# Side-chain swaps in a nanobody against an ArsR/SmtB family transcription factor

The nanobody covers a patch of helices and adjoining loops on an ArsR/SmtB family transcription factor from Acidobacteriaceae, a surface that mixes nonpolar and charged side chains. All structures and effects on binding described here come from a prediction model's assessment of the interface, and none is measured.

Target sequence: MPGCEGRDALMNSMDELRAVQIARAFCDHTRFLIYKHIAELNEMRCQDICLGTSVCASTVSHHLKVLSESGLIESRREGQGVYYRTVPNSLRAYWRYLRMLESEGRPLRKISTATRRVPPAVQH

Starting nanobody: EVQLVESGGGLVQPGGSLRLSCVGSGRSFKHLVLGWYRQAPGQEPEFLARIGIIGGIDYADSVKGRFTISRDLAKSTVYLQMDYLKPEDTAVYYCNAYDVRTRRDAWGQGTQVTVSS

The two are predicted to dock like this:
């Protein structure tokens, strides 16, 4: 585990990087639809995602890889089948991050008060 | 389960066109793989076309370029536009819905298409 200063900076960077990865994952209509169906069904077999596609399974596999690398979905193997499901709380974490950005656009009452110091009123 | 009813079949001259419709009830189409098959007397059923849950489409080589599958999810309807019809297209045409959650198929009762002069 990194030191306090390194950990805080790394976690802020990872949160922003993760948010960008999720945004990129949603920027393809087909990929978004794949995610939507997995989320609505809780879990889907990879083979069923590929049924009725004019594209090959490698193209669907690429979409699933992008979704997986973003942290939105995860896979498991059962026998010769591969199954995908949504990662618990992953979308909620993304929503919270965006909400945090929205509230930072409003005037914040005490955004820097913890680190601000006013010189003592000596003679002052 | 989804219940499927085909319509739009009939008699048409060679080179003509028909549009088949298949209306579903009982369940939403959004998680169904939708397809069309046909069976001529004394022959095995033949796959024609399917449209997947994400909108991808497959056609059998025998009908590619002449048949077009489409769907309207709001109306729970899948269509098969058939152009440049030939006598060998004469068959009973069946609508199919495969539910990816249950891995079960539902079939319509079929509609007759006859291509004859």
């Amino acid at each position: 585990m990194p030191g306090c200063e390194g950990r805080d900076a790394l976690m802020n960077s990872m949160d922003e990087l993760r948010a960008v990865q999720i945004a990129r994952a949603f920027c393809d209509h087909t990929r978004f639809l794949i995610y939507k169906h997995i989320a609505e069904l809780n879990e889907m077999r990879c083979q069923d995602i590929c049924l009725g596609t004019s594209v090959c399974a490698s193209t669907v596999s690429h979409h699933l890889k992008v979704l997986s690398e973003s942290g939105l979905i995860e896979s498991r193997r059962e026998g010769q089948g591969v199954y995908y499901r949504t990662v618990p709380n992953s979308l909620r974490a993304y929503w919270r991050y965006l909400r945090m950005l929205e509230s930072e656009g409003r005037p914040l009452r005490k955004i820097s008060t913890a680190t601000r110091r006013v010189p003592p009123a000596v003679q002052h | 389960e989804v219940q499927l009813v085909e319509s739009g079949g009939g008699l048409v001259q060679p080179g003509g066109s028909l549009r088949l419709s298949c209306v579903g009830s009982g369940r939403s189409f959004k998680h169904l793989v939708l397809g069309w098959y046909r069976q001529a007397p004394g022959q095995e059923p033949e796959f024609l076309a399917r449209i997947g849950i994400i909108g991808g489409i497959d056609y059998a080589d025998s009908v590619k370029g002449r048949f077009t599958i489409s769907r309207d999810l709001a109306k729970s309807t899948v269509y098969l536009q058939m152009d440049y019809l030939k006598p060998e297209d004469t068959a009973v045409y069946y609508c199919n819905a495969y539910d990816v959650r249950t891995r079960r198929d539902a079939w319509g009762q079929g509609t007759q298409v006859t291509v004859s002069s």

Residues are numbered sequentially along each chain, without an antibody numbering scheme. All three of the binder's variable loops reach the target at the start. CDR1 lies against target His37, Glu40 and Leu41, CDR2 against Ile34, His37, Met44 and Gly52, and CDR3 against Leu41, Arg45, Asp48 and Leu51. Each round alters the running best, initially this design.

Round 1. Swapping binder His31 to Ala in CDR1 makes predicted binding weaker. The histidine hydrogen-bonds to target His37 and Glu40 and rests against both, as well as Leu41. A methyl group can neither form those bonds nor fill that space, which probably explains why the variant cannot be placed reliably.

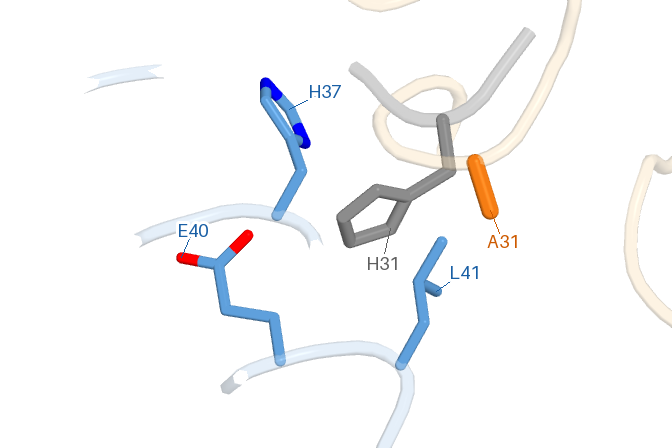
His31 to Ala, with the old side chain in gray, the new one in orange, and target His37, Glu40 and Leu41 in blue. Dashes in these pictures mark polar contacts in a single prediction; a bond that most other predictions lack is treated as absent in the text.

Round 2. With Lys30 to Asn in CDR1 and Ile57 to Leu in CDR2, computed binding is about the same. The lysine's salt bridge to target Glu40 disappears, and the asparagine only grazes target His37. Leu57 keeps the hydrogen bond to target Gly52, which runs between backbones and needs no particular side chain. The salt bridge appears dispensable in this pairing, and neither swap is kept.

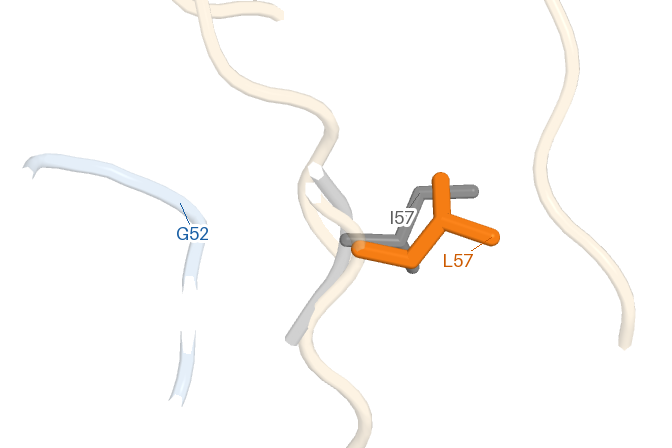
Ile57 to Leu beside target Gly52.

Round 3. His31 to Arg in CDR1, together with Arg103 to Ala in CDR3, is computed to be strongly unfavorable. Binder Arg103 sits close to the like charge of target Arg45, but it also packs there and hydrogen-bonds to target Tyr83. The variant gives up this side chain and the ring at position 31, and its position on the target becomes uncertain. Either loss could outweigh any relief of repulsion.

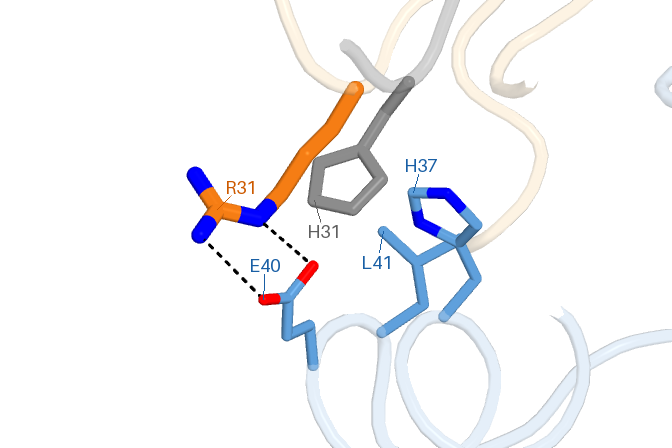
His31 to Arg with target His37, Glu40 and Leu41.

Round 4. Two CDR2 swaps, Arg50 to Ala and binder Gly52 to Arg, send computed binding sharply down. Binder Arg50 leans on the target's own Gly52, while the binder's glycine just brushes that residue and target Leu51. No dependable complex emerges. An arginine may not fit where there was only a glycine, although its effect cannot be separated from the loss of Arg50.

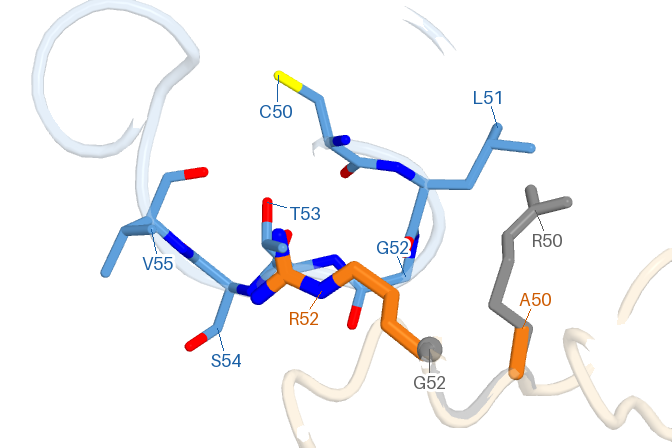
Binder Gly52 to Arg and Arg50 to Ala, laid onto the earlier design's pose, with target Cys50 through Val55.

Round 5. Predicted binding is stronger when Tyr98 is swapped to Leu in CDR3. The tyrosine hydrogen-bonds to target Asp48 and touches target Leu51, whereas the leucine keeps only the nonpolar contact. Elsewhere, binder Arg50 gains a hydrogen bond to the backbone of target Gly52, and binder Asp58 gains one to target Ser54. Binder Ile54 trades target Ile34 for Ile49, and binder Ile53 leaves target Met44. The smaller side chain may let CDR2 settle better against the target loop. Leu98 enters the running best.

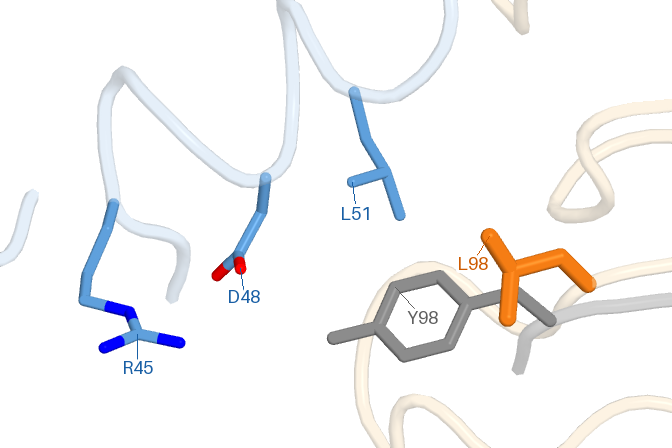
Tyr98 to Leu with target Arg45, Asp48 and Leu51.

Round 6. Val100 to Thr in CDR3 makes predicted binding far weaker. The valine rests against target Leu51, and the threonine variant has no reliable placement. The two side chains are almost the same shape, so the likely cost is a hydroxyl where a methyl group suited the nonpolar neighbor.

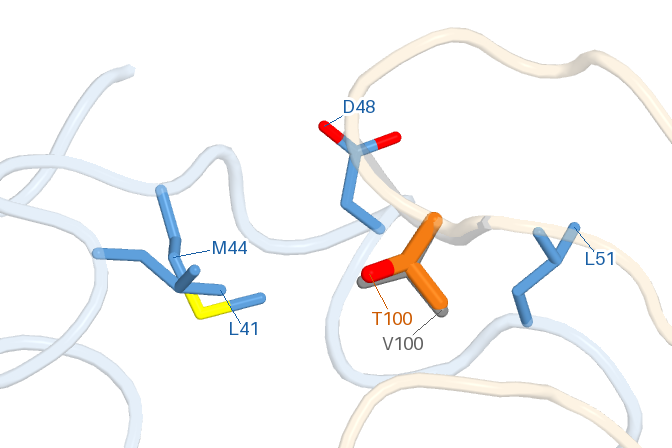
Val100 to Thr with target Leu41, Met44, Asp48 and Leu51.

Round 7. Computed binding goes down steeply with Gly56 to Ala in CDR2 and Leu98 to Gly in CDR3. Position 56 only skims the target either way, but position 98 loses its hold on target Leu51. Binder Val33 also loses Leu51 and binder Arg50 loses target Gly52, while binder Ile53 gains contacts with target Gly52 and Thr53. Removing the leucine is the more plausible cause, though neither swap is tested alone.

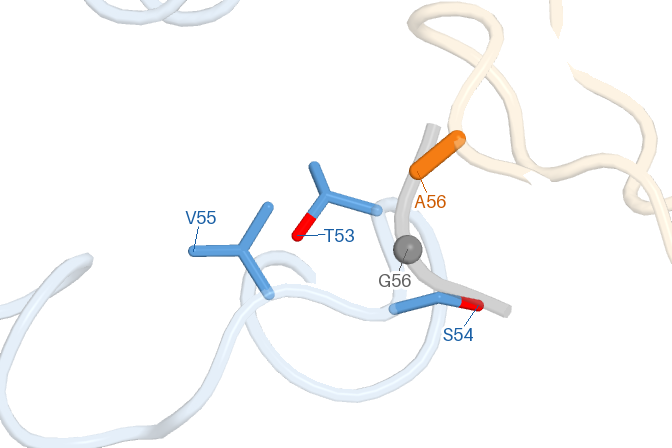
Gly56 to Ala with target Thr53, Ser54 and Val55.

Round 8. The CDR1 swap Val33 to Phe is computed to be highly unfavorable. The valine is another of the aliphatic side chains touching target Leu51. With phenylalanine the model settles on no clear arrangement, suggesting that there is too little room for an aromatic ring.

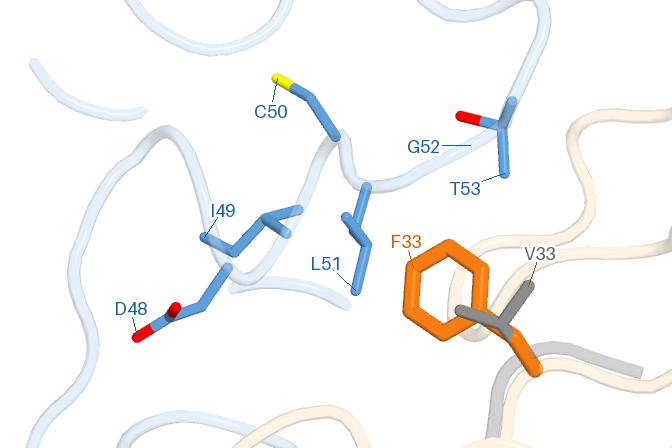
Val33 to Phe with target Asp48 through Thr53.

Round 9. Ile54 to Leu in CDR2 leaves predicted binding essentially unchanged. The leucine retains the contact with target Ile49 and adds one with target Ile34. This nonpolar patch seems to accept either isomer, and the added contact brings no evident benefit. The running best keeps Ile54.

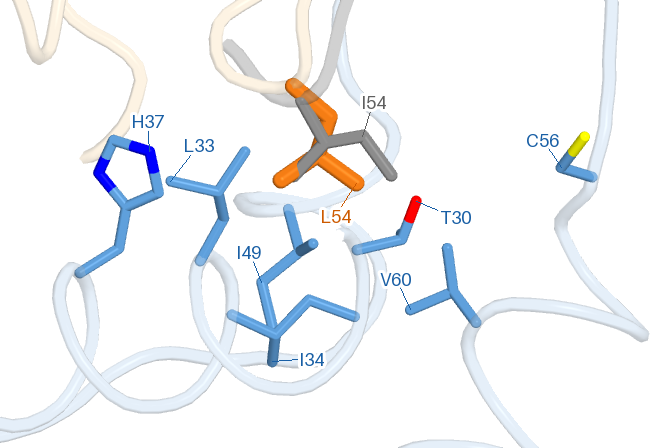
Ile54 to Leu with target residues including Thr30, Leu33, Ile34 and Ile49.

Round 10. Predicted binding is much weaker after swapping Ile53 to Tyr in CDR2. The isoleucine lies against target His37 and hydrogen-bonds to it through the binder backbone. The variant cannot be positioned with confidence, perhaps because the large ring displaces that stretch of backbone.

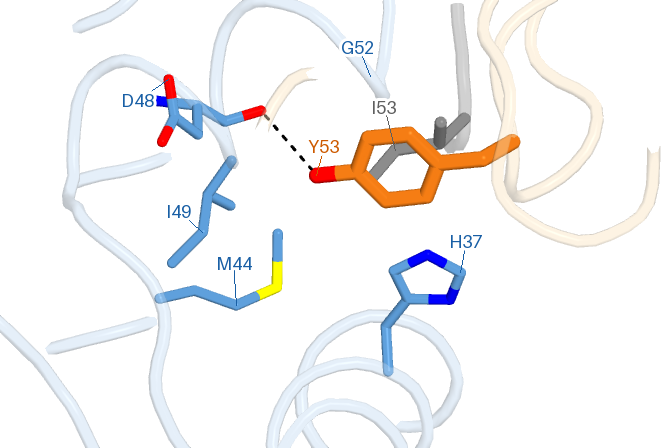
Ile53 to Tyr with target His37, Met44, Asp48, Ile49 and Gly52.

Round 11. Combining Asp58 to Ala in CDR2 with Asp99 to Ser in CDR3 drives computed binding far down. Binder Asp58 touches target Thr53 and hydrogen-bonds to both the backbone and side chain of target Ser54, whereas binder Asp99 hardly reaches target Leu51. The variant yields no trustworthy complex. Losing the bonds to Ser54 is a reasonable explanation, but Asp99 could also help shape its own loop.

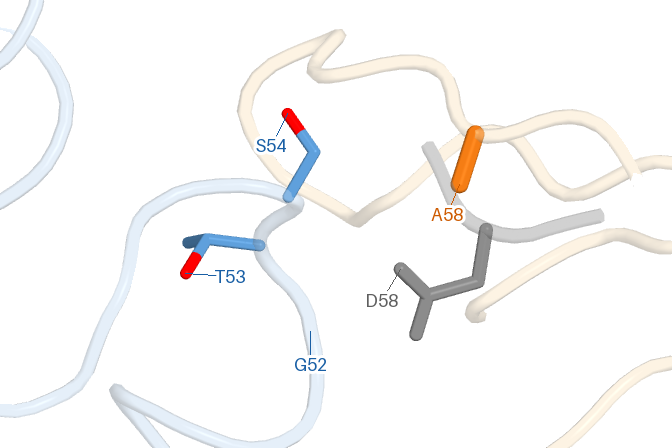
Asp58 to Ala with target Gly52, Thr53 and Ser54.

Round 12. Ile53 to Val in CDR2 is computed to be very unfavorable. Valine is just one carbon smaller than the isoleucine that meets target His37, yet the binder's placement becomes unreliable. Taken with the tyrosine result, this suggests a closely fitted site that tolerates neither added bulk nor a shorter reach.

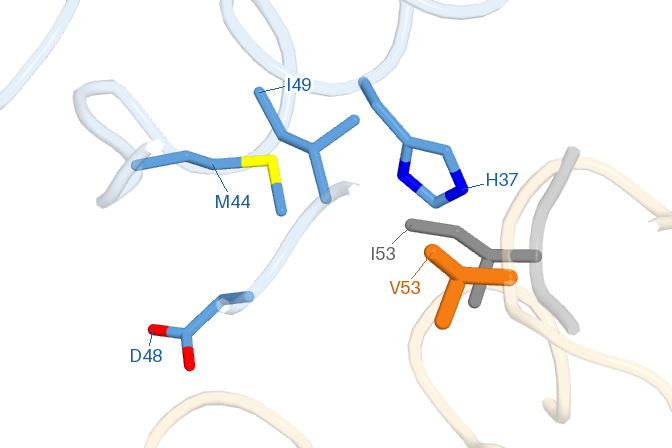
Ile53 to Val with target His37, Met44, Asp48 and Ile49.

Round 13. With Val100 to Lys in CDR3, predicted binding is far weaker. Lysine could in principle pair with nearby target Asp48, but no convincing complex is found. As with threonine, a polar group seems a poor substitute for the valine's nonpolar contact with target Leu51.

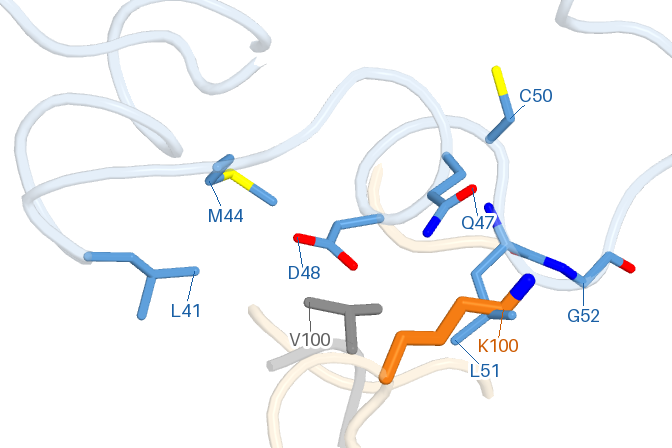
Val100 to Lys, laid onto the earlier design's pose, with target residues including Met44, Asp48 and Leu51.

Round 14. Swapping Arg50 to Phe in CDR2 brings computed binding down. The ring still lies against target Gly52, but it cannot donate the hydrogen bond that arginine makes to the backbone there. That missing bond is the likely cost.

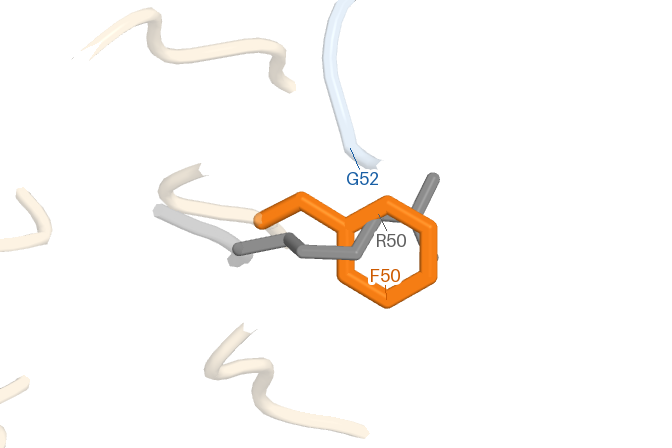
Arg50 to Phe beside target Gly52.

Round 15. Gly56 to Lys in CDR2, paired with Arg101 to Leu in CDR3, is computed to be favorable. Where the glycine scarcely met the target, Lys56 lies along target Ser54 and hydrogen-bonds to its backbone. Leu101 keeps the arginine's contact with target Leu41 and adds target Met44 and Asp48, placing a nonpolar side chain on a largely nonpolar patch. Either swap or both may supply the gain. Binder Ile53 also picks up target Gly52 and Thr53, including a bond between backbones, while binder Val33 loses target Leu51 and binder Arg50 loses target Gly52. The same shift occurs in round 7, so it does not by itself signal improvement. Both swaps join Leu98 in the running best.

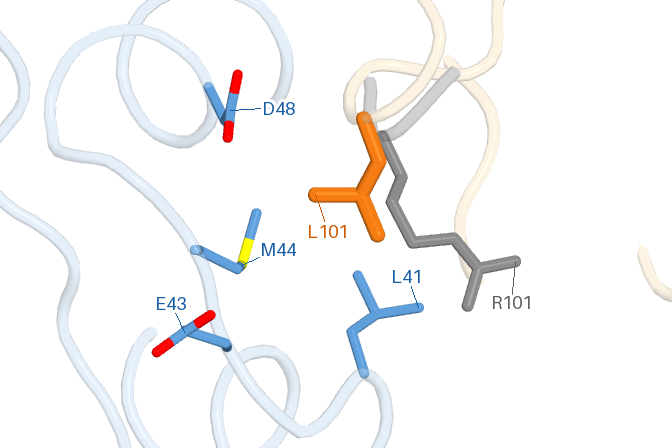
Arg101 to Leu with target Leu41, Glu43, Met44 and Asp48.

Round 16. Val100 to Lys, now made next to Leu101, sends computed binding sharply down. In this background the valine touches target Asp48, Leu51 and Gly52, and the lysine variant again lacks a well-defined position. The repeat suggests that the long, charged side chain is itself the problem, whether its neighbor is arginine or leucine.

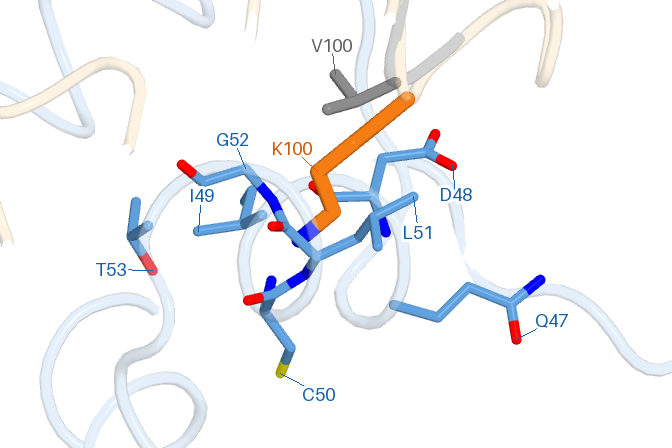
Val100 to Lys, laid onto the earlier design's pose, with target Gln47 through Thr53.

Round 17. Leu101 to Phe in CDR3 makes predicted binding much weaker. The ring meets the same target residues as the leucine: Leu41, Met44 and Asp48. The differences appear in CDR1, where binder His31 loses its hydrogen bonds to target His37 and Glu40 and its packing against His37, while binder Lys30 comes to rest on Glu40. The extra bulk may push the neighboring loop out of position.

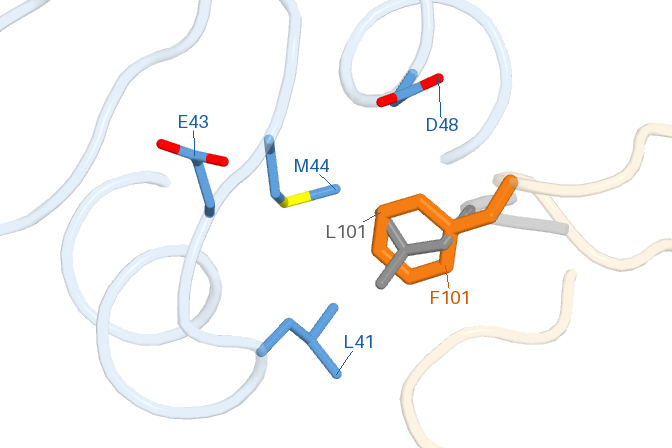
Leu101 to Phe with target Leu41, Glu43, Met44 and Asp48.

Round 18. When Val100 is swapped to Pro in CDR3, computed binding goes up. Proline stays against target Leu51 and Gly52 and gives up target Asp48, so the contacts alone do not explain the gain. Its ring is compact and nonpolar, and it may also hold the loop in a suitable shape. Pro100 is carried forward.

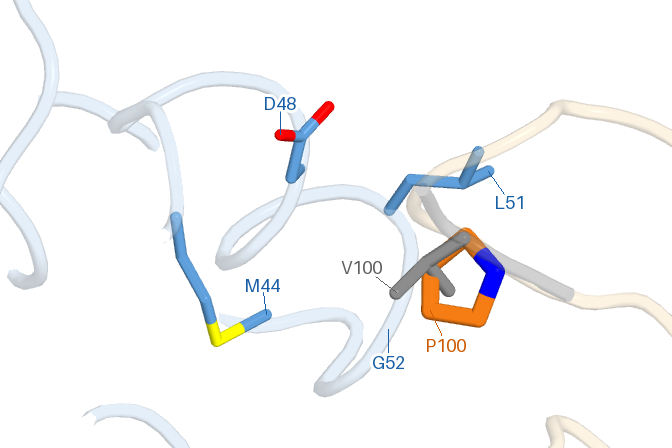
Val100 to Pro with target Met44, Asp48, Leu51 and Gly52.

The best design overall carries Gly56 to Lys, Tyr98 to Leu, Val100 to Pro and Arg101 to Leu. Its predicted binding is far stronger than that of the starting nanobody, and its interface is modelled with moderate confidence.

Final nanobody: EVQLVESGGGLVQPGGSLRLSCVGSGRSFKHLVLGWYRQAPGQEPEFLARIGIIGKIDYADSVKGRFTISRDLAKSTVYLQMDYLKPEDTAVYYCNALDPLTRRDAWGQGTQVTVSS

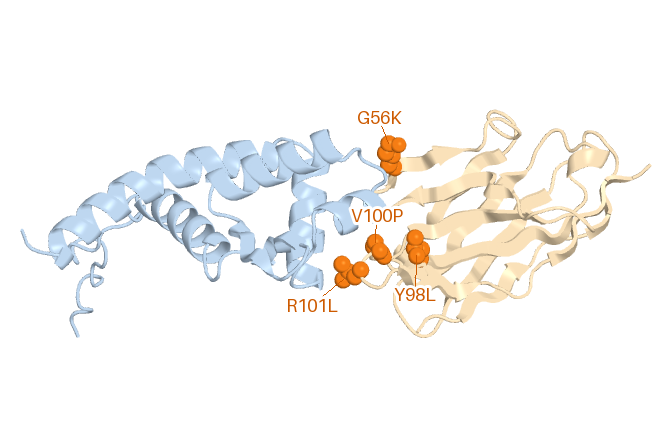
The final complex, with the target in pale blue, the binder in pale orange and the side chains that differ from the start as orange spheres.

Against this target, the predictions favor modestly sized nonpolar side chains in CDR3: Leu98 and Pro100 against target Leu51, and Leu101 over target Leu41 and Met44. They favor keeping binder His31 and Ile53 against target His37, and a small side chain such as valine at binder position 33. Binder position 54 takes either isoleucine or leucine. Near target Ser54, polar partners such as binder Lys56 and Asp58 appear suitable, though that evidence comes only from paired swaps.

The predictions disfavor threonine or lysine at binder position 100, shorter side chains at 31 and 53, and the aromatic replacements tried at 33, 50, 53 and 101. A close fit of size and shape appears to matter more on this surface than added hydrophobic bulk.